# Shaping a helical minibinder for a TonB C-terminal domain

How do you cover exposed leucines, an isoleucine and a valine when they lie among hydroxyls, backbone polar groups and carboxylates? A binder has to shield the greasy side chains without stripping water from polar groups it cannot pair with. That is the problem at this site on the TonB C-terminal domain-containing protein from Rubrivirga sp. SAORIC476.

Target sequence: MQGLARLALTSLLVALAAGCDSQPSPDVVYSLDEVAMRPTPLIGWSTAALLYDYPEFASRAGIDGAVRVSVVVGPDGTSQDPRIESSPNELLSEHALATVRALVWEPGEVNGAAVRVRGDVCVRYELEGTGVEAVGSTVFGWCGS

Starting binder, 75 residues: DEEVKELLDQASAKDRKEAREELKDELAEKLRQKAEIRKNGEPMEKYREVVAELQKLIKERLRIVLRRSRRRRRQ

Predicted structure:
């Protein structure tokens, strides 16, 4: 009698623990549209733009445009597998890629759990003026934002 | 980050460049600290500490640069 009761209680406890297996799989990569909370740079988009500013040689050469960088933001706030999707110039690509690699993120969330999220970061390189008086600025954000 | 955004919105590209140049040594030191935290695998709270310090430095400098820029326009 005691053995049957222990087996029944053990089976019930295992079944209750099995209900926790509904957590998101660590292998799943979500899109920005599938998450309740999108990843954001820990320092913030505006601060990142000031910190990782326009490459000097690019601004003096009059090189501007937008770079699209695909990246996976891990649940630990890291940038994973950053790749250039489109770019007007190699110098801007190098800067955008280095910037995205250096970011630390508040991760994206599904049902309160941090998840892997793939998105495209748009880095816009804008110039005001021409020649030696040109002043560049950089604007960061999720593309389409 | 909202307060930094508000200050940046008031700042011209020239003002932002001025602030960055005046902060360049402090920014380089904080970026070095951030890289070291990552290299050592330290907890996220250490990143948050460095971020808070960076945001404070940036806000203080932007306020100074904006005040200076307004005075120059009056002269």

All structures and binding effects described here are computed predictions, and none is measured at the bench. Each trial edits the best design so far, called the reference. Residues belong to the binder unless labelled as the target's.

## 1. Lys5Asp/Ala13Pro/Ala52Thr

Lys5 in helix 1 grazes target Ser46, Ala13 in helix 2 rests on target Val135, and Ala52 in helix 3 has no lasting contact. The variant scores above the starting design and becomes the reference.

Pro13 lies against target Ser137 instead, Asp5 and Thr52 add no contacts, and Leu8 leaves target Leu50. These shifts do not single out a cause.

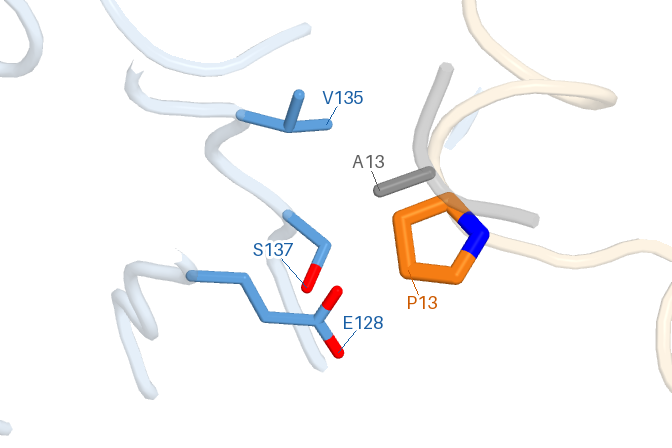
Ala13Pro near target Glu128, Val135 and Ser137, with the old side chain gray, the new one orange and target residues blue. Throughout, dashed lines are the polar contacts of just the one model drawn; the discussion ignores those that don't recur across predictions.

## 2. Lys34Leu

Lys34 in helix 2 hydrogen-bonds to target Tyr52 and the backbone of target Ala102, and touches target Val104. With leucine, the modelled interface improves, and the edit is kept.

Leu34 has no steady partner, but Arg20 gains a salt bridge to target Asp53, Leu31 reaches target Leu51 and Tyr47 reaches target Leu42, while Val51 and Leu54 lose some packing. Perhaps the lysine's hydrogen bonds do not repay the cost of partly burying its charge, or leucine lets the helices settle differently.

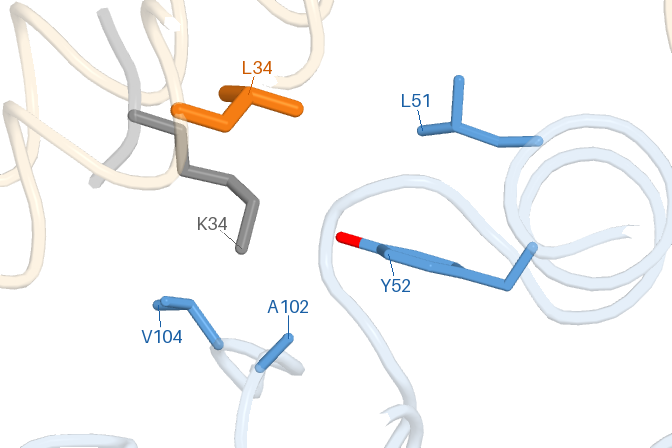
Lys34Leu with target Leu51, Tyr52, Ala102 and Val104.

## 3. Pro13Ala/Leu31Lys/Leu62Ile

In this reference, Pro13 only brushes target Glu128 and Val135. Leu31 in helix 2 covers target Leu51 and Tyr52, and Leu62 in helix 3 has no stable contact. The combination is superior by the score, so all three edits carry forward.

Lys31 keeps both partners, plausibly using its methylene chain while the amine stays solvated. Ala13 remains peripheral and Ile62 uninvolved, yet Asp5 now meets target Ser46, Lys17 target Val135, and Leu54 target Thr47. Restoring alanine may steady helix 2, though no edit is isolated here.

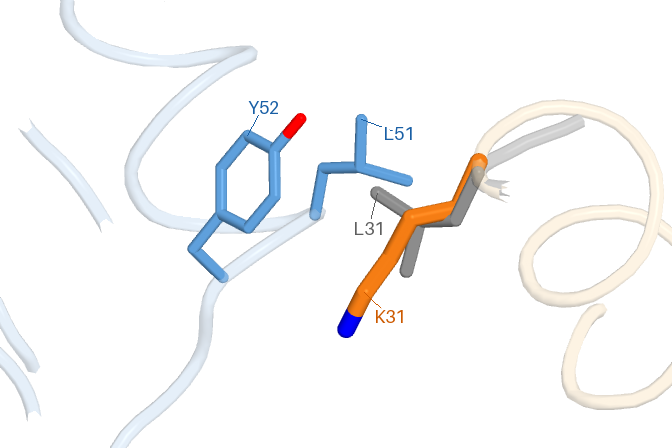
Leu31Lys beside target Leu51 and Tyr52.

## 4. Asp5Gln/Met44Lys/Val51Phe

Asp5 touches target Ser46. In helix 3, Met44 spans target Leu42 and Val104, and Val51 meets target Ile43. This variant scores far below the reference and is dropped.

Gln5 hydrogen-bonds to target Ser46 and Phe51 adds target Leu42, but Lys44 loses target Val104, and Gln55 loses its hydrogen bond to the backbone of target Ile43. Charge on a hydrophobic patch and crowding by the ring are both plausible costs.

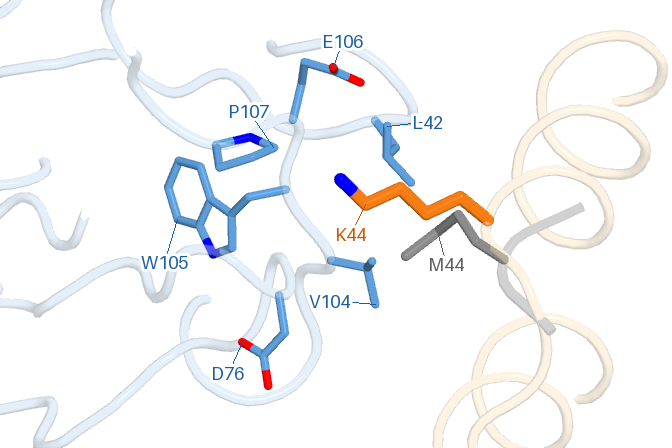
Met44Lys among target residues including Leu42, Val104 and Glu106.

## 5. Lys17Tyr/Lys31Trp/Ile58Lys

Lys17 in helix 2 leans on target Val135, Lys31 on target Leu51 and Tyr52, and Ile58 in helix 3 on target Leu50. The modelled interface deteriorates sharply, and the reference stands.

All those partners are retained. Lys58 even adds a hydrogen bond to target Thr47, and Arg16 a salt bridge to target Glu126, so the contacts do not explain the drop. One possible cost is desolvating Lys58 against a leucine.

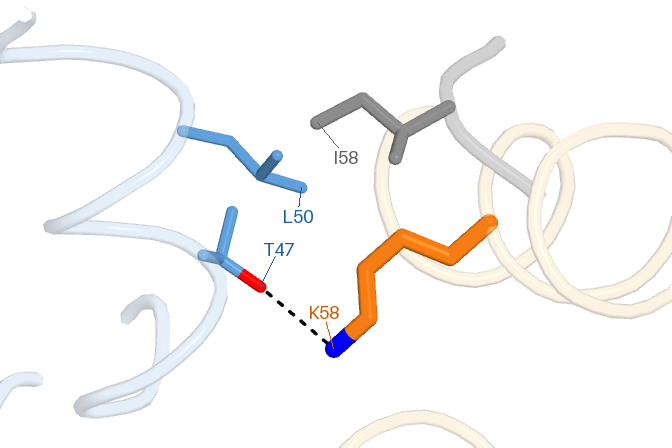
Ile58Lys with target Thr47 and Leu50.

## 6. Val51Ile

Val51 sits against target Ile43, and isoleucine lengthens it by one carbon. The edit is predicted to be tolerated, scoring about the same, and is not adopted.

Ile51 also reaches target Leu42, while Tyr47 lets go of that residue and Leu54 leaves target Thr47. The packing seems merely redistributed.

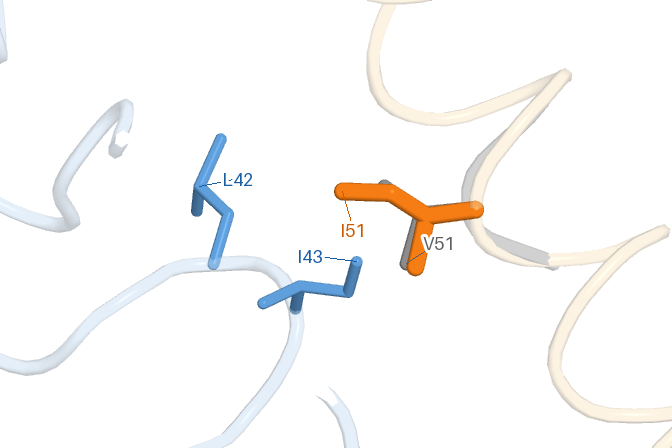
Val51Ile next to target Leu42 and Ile43.

## 7. Lys31Val/Arg38Val/Tyr47Ile

Lys31 lies across target Leu51 and Tyr52, Arg38 in helix 2 across target Ala102 and Val104, and Tyr47 in helix 3 across target Leu42 and Val104. The result is inferior by the score and is set aside.

Val31 keeps only target Leu51, and Val38 and Ile47 make just glancing contact. The shorter, β-branched side chains probably lack the necessary reach.

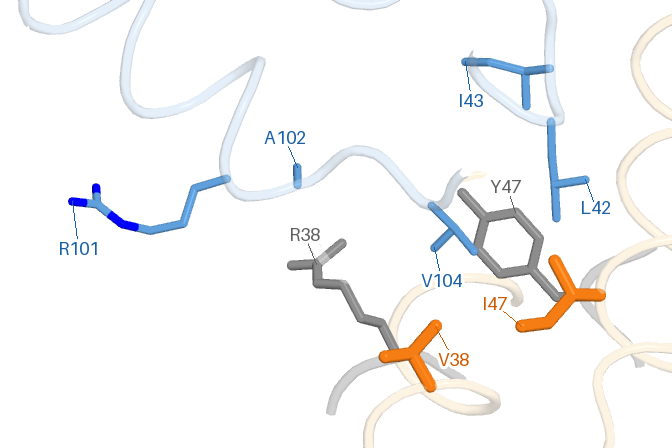
Tyr47Ile and Arg38Val near target Leu42, Ile43, Arg101, Ala102 and Val104.

## 8. Leu27Gln/Lys31Gln/Arg38Leu

Along helix 2, Leu27 and Lys31 share target Leu51, Lys31 also meets target Tyr52, and Arg38 covers target Ala102 and Val104. Together the edits are predicted to be severely damaging, and none is kept.

Gln27 still touches target Leu51 and hydrogen-bonds to its backbone. Gln31 trades its packing for a hydrogen bond to target Tyr52, and Leu38 retains only target Val104. Since water already supplies hydrogen bonds, the new ones may be poor payment for lost nonpolar cover.

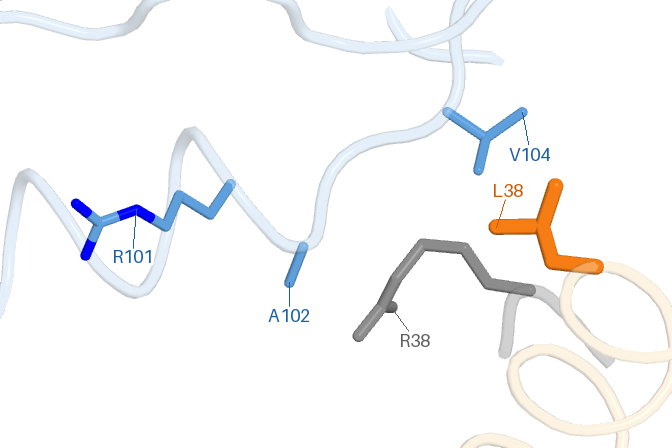
Arg38Leu with target Arg101, Ala102 and Val104.

## 9. Asp5Arg/Val51Ser/Leu54Phe

Asp5 contacts target Ser46, Val51 target Ile43, and Leu54 in helix 3 target Thr47. The variant scores below the reference and is discarded.

Arg5 only skims its partner, Ser51 stays on target Ile43, and Phe54 spreads over target Ile43, Thr47 and Leu51. Asp1 gains hydrogen bonds to the target backbone, while Met44 leaves target Val104. A hydroxyl against isoleucine or an oversized ring could be responsible.

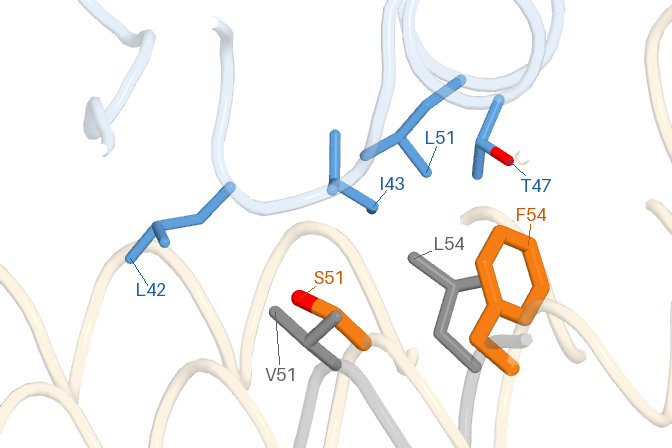
Leu54Phe and Val51Ser with target Leu42, Ile43, Thr47 and Leu51.

## 10. Leu27Arg

Leu27 makes a hydrophobic contact with target Leu51. With arginine, the modelled interface deteriorates, so leucine stays.

Arg27 keeps that contact, hydrogen-bonds to the backbone of target Leu50 and forms a salt bridge with target Asp53. Meanwhile Arg20 loses its own bond to that backbone and its packing against the aspartate. The arginines appear to compete, bringing like charges together for little gain.

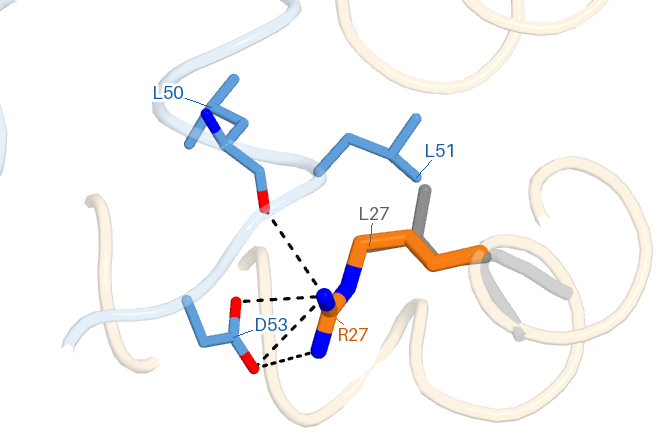
Leu27Arg beside target Leu50, Leu51 and Asp53.

## 11. Ala13Ile/Lys14Phe/Val51Met

Ala13 and Lys14, early in helix 2, sit loosely by the strand surface around target Val135, and Val51 rests on target Ile43. By the score, this set is inferior to the reference, which is retained.

Ile13 and Phe14 both settle onto target Glu128 and Val135, with Ile13 extending to target Gly136 and Ser137. Met51 adds target Leu42, and Asp5 slips off target Ser46. The broader contact does not explain the decline, although added bulk might shift how the binder sits.

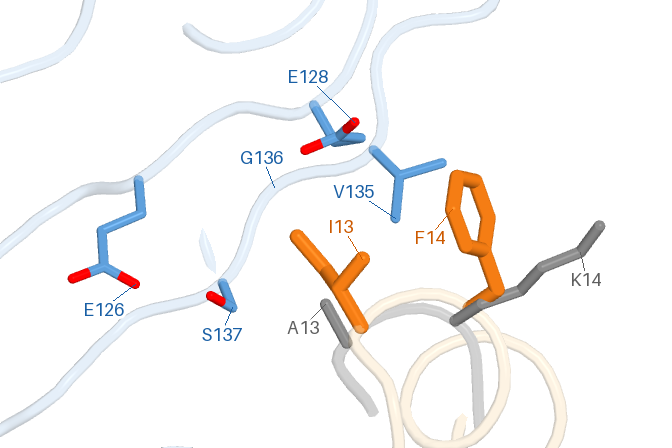
Ala13Ile and Lys14Phe near target Glu126, Glu128, Val135, Gly136 and Ser137.

## 12. Lys14Ile/Leu34His/Ile58Pro

Lys14 brushes target Val135, Leu34 lightly touches target Ile43 and Leu51, and Ile58 lies on target Leu50. The variant scores far below the reference and is rejected.

Its placement on the target is too uncertain to read contacts. Proline lacks a backbone NH and could disrupt helix 3, but the other edits may contribute.

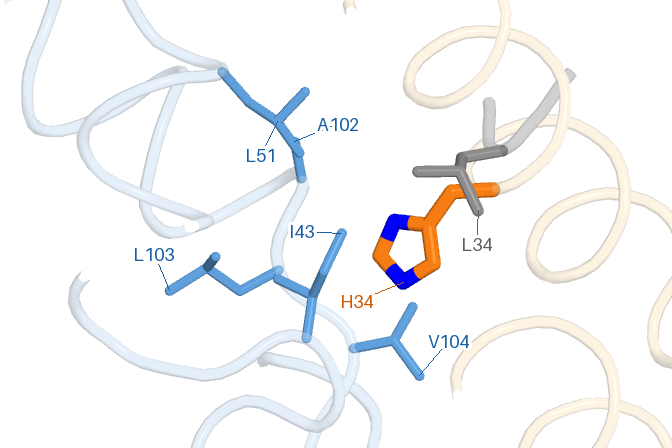
Leu34His with target Ile43, Leu51, Ala102, Leu103 and Val104.

## 13. Leu54Phe

Leu54, which touches target Thr47, now changes alone. The edit is predicted to be highly damaging and is not kept.

Phe54 holds that contact and adds target Leu51, so lost packing is not the explanation. The rigid ring may fit poorly here. The milder decline in trial 9 suggests that its cost depends on the accompanying edits, perhaps on room left by Ser51.

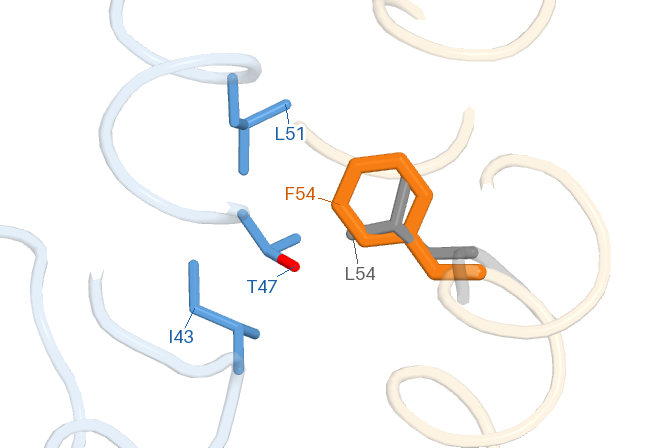
Leu54Phe near target Ile43, Thr47 and Leu51.

## 14. Asp9Tyr/Lys31Val/Leu54Asn

Asp9 in helix 1 hydrogen-bonds to target Ser46, Lys31 covers target Leu51 and Tyr52, and Leu54 meets target Thr47. The combination is greatly inferior by the score, leaving the reference unchanged.

No reliable binding arrangement emerges. Valine and asparagine both favor helices less than the residues they replace, and they offer less nonpolar reach, so either could contribute.

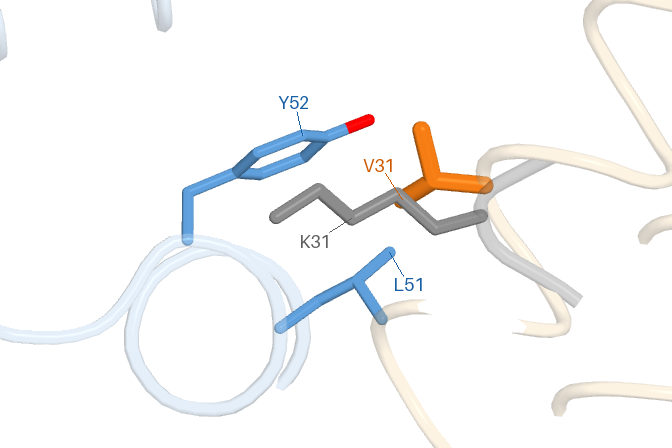
Lys31Val beside target Leu51 and Tyr52, with the variant superimposed on the reference's pose.

## 15. Lys24Arg

Lys24 in helix 2 has no persistent contact with the target. Arginine scores about level with it, and the reference keeps lysine.

Arg24 finds no partner either and preserves the charge, which probably explains the indifference. Arg20 loses its hydrogen bond to the backbone of target Leu50, suggesting that this bond is dispensable.

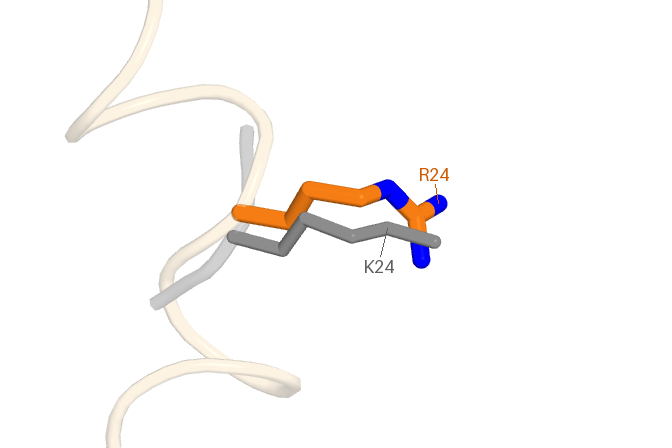
Lys24Arg, with no target residue near enough to be drawn.

## 16. Asp9Pro

Asp9 offers a hydrogen bond to target Ser46. The modelled interface holds roughly steady with proline, which is not carried forward.

Pro9 scarcely reaches the serine, and Asp5 loses its contact there too. This corner apparently contributes little.

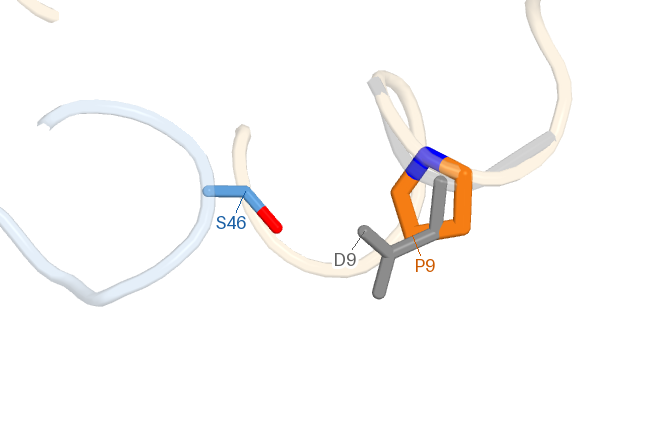
Asp9Pro beside target Ser46.

## 17. Lys31Phe/Leu34His/Arg38Lys

Lys31 rests on target Leu51 and Tyr52, Leu34 grazes target Ile43 and Leu51, and Arg38 lies along target Ala102 and Val104. The modelled interface deteriorates badly, and the edits are dropped.

Phe31 keeps both partners and His34 reaches target Val104, but Lys38 disengages. Arg20 loses its salt bridge to target Asp53, and Met44 leaves target Leu42. These scattered losses may account for the result, without implicating any one edit.

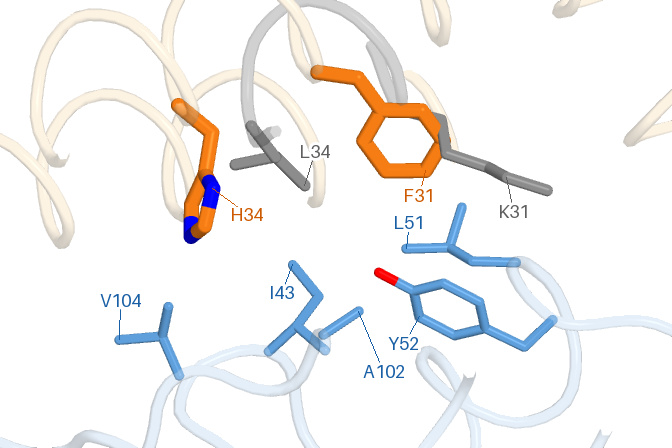
Lys31Phe and Leu34His with target Ile43, Leu51, Tyr52, Ala102 and Val104.

## 18. Lys31Pro

Lys31 reaches target Leu51 and Tyr52 from within helix 2. Proline scores below it and is not adopted.

Pro31 touches the same residues, while Met44 loses target Leu42. The likely cost is a distorted helix, felt beyond the edited position.

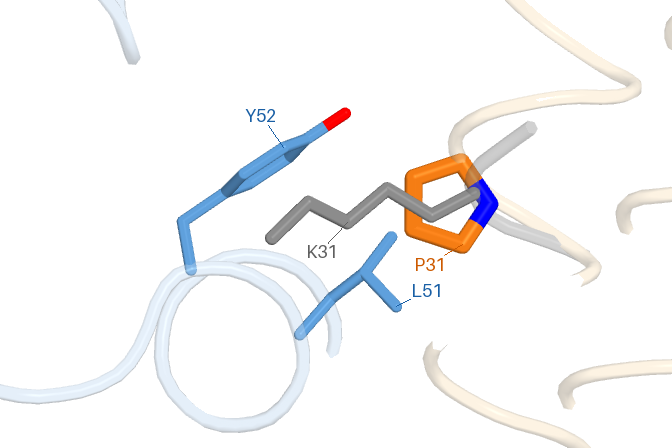
Lys31Pro next to target Leu51 and Tyr52.

## What this target wants from a binder

The best design comes from trial 3 and scores far above the start. It carries Lys5Asp/Leu31Lys/Lys34Leu/Ala52Thr/Leu62Ile, and its interface is predicted with confidence.

Final sequence: DEEVDELLDQASAKDRKEAREELKDELAEKKRQLAEIRKNGEPMEKYREVVTELQKLIKERIRIVLRRSRRRRRQ

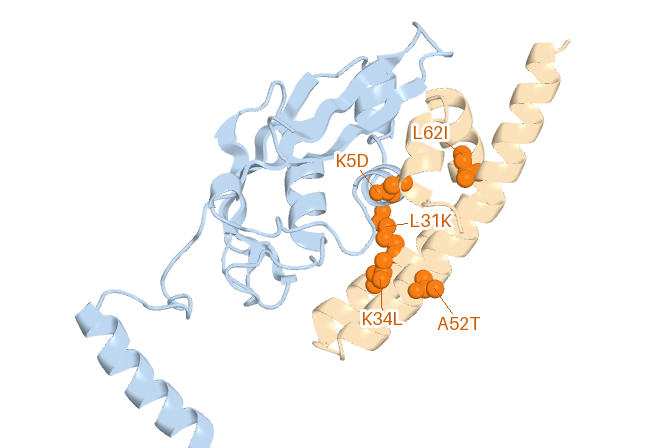
The final complex, with the target pale blue, the binder pale orange and side chains that differ from the start as orange spheres.

The predictions favor nonpolar cover from helices 2 and 3. Met44 and Tyr47 lie over target Leu42 and Val104, while medium-sized aliphatic residues suit the neighboring surface: Val51 (or isoleucine) on target Ile43, Leu54 on target Thr47, Ile58 on target Leu50 and Leu27 on target Leu51. Leucine in place of lysine at position 34 is the only gain traced to a single edit.

At the margins, long, flexible side chains appear preferred, with Lys31 across target Leu51 and Tyr52, and Arg38 across target Ala102 and Val104. Arg20 and Arg48 form salt bridges with target Asp53 and Glu106 respectively, and Gln55 hydrogen-bonds to the backbone of target Ile43, although no trial edits these three. Positions 9 and 24 tolerate the single substitutions tried.

The predictions argue against phenylalanine at 54, arginine at 27 and proline at 31. Less directly, the combined edits caution against lysine at 44 or 58, shorter side chains at 38 and 47, and extra bulk at 13 and 14. Added contacts often accompany lower scores here, so the predictions favor side chains that fit the existing packing over those that simply touch more of the target.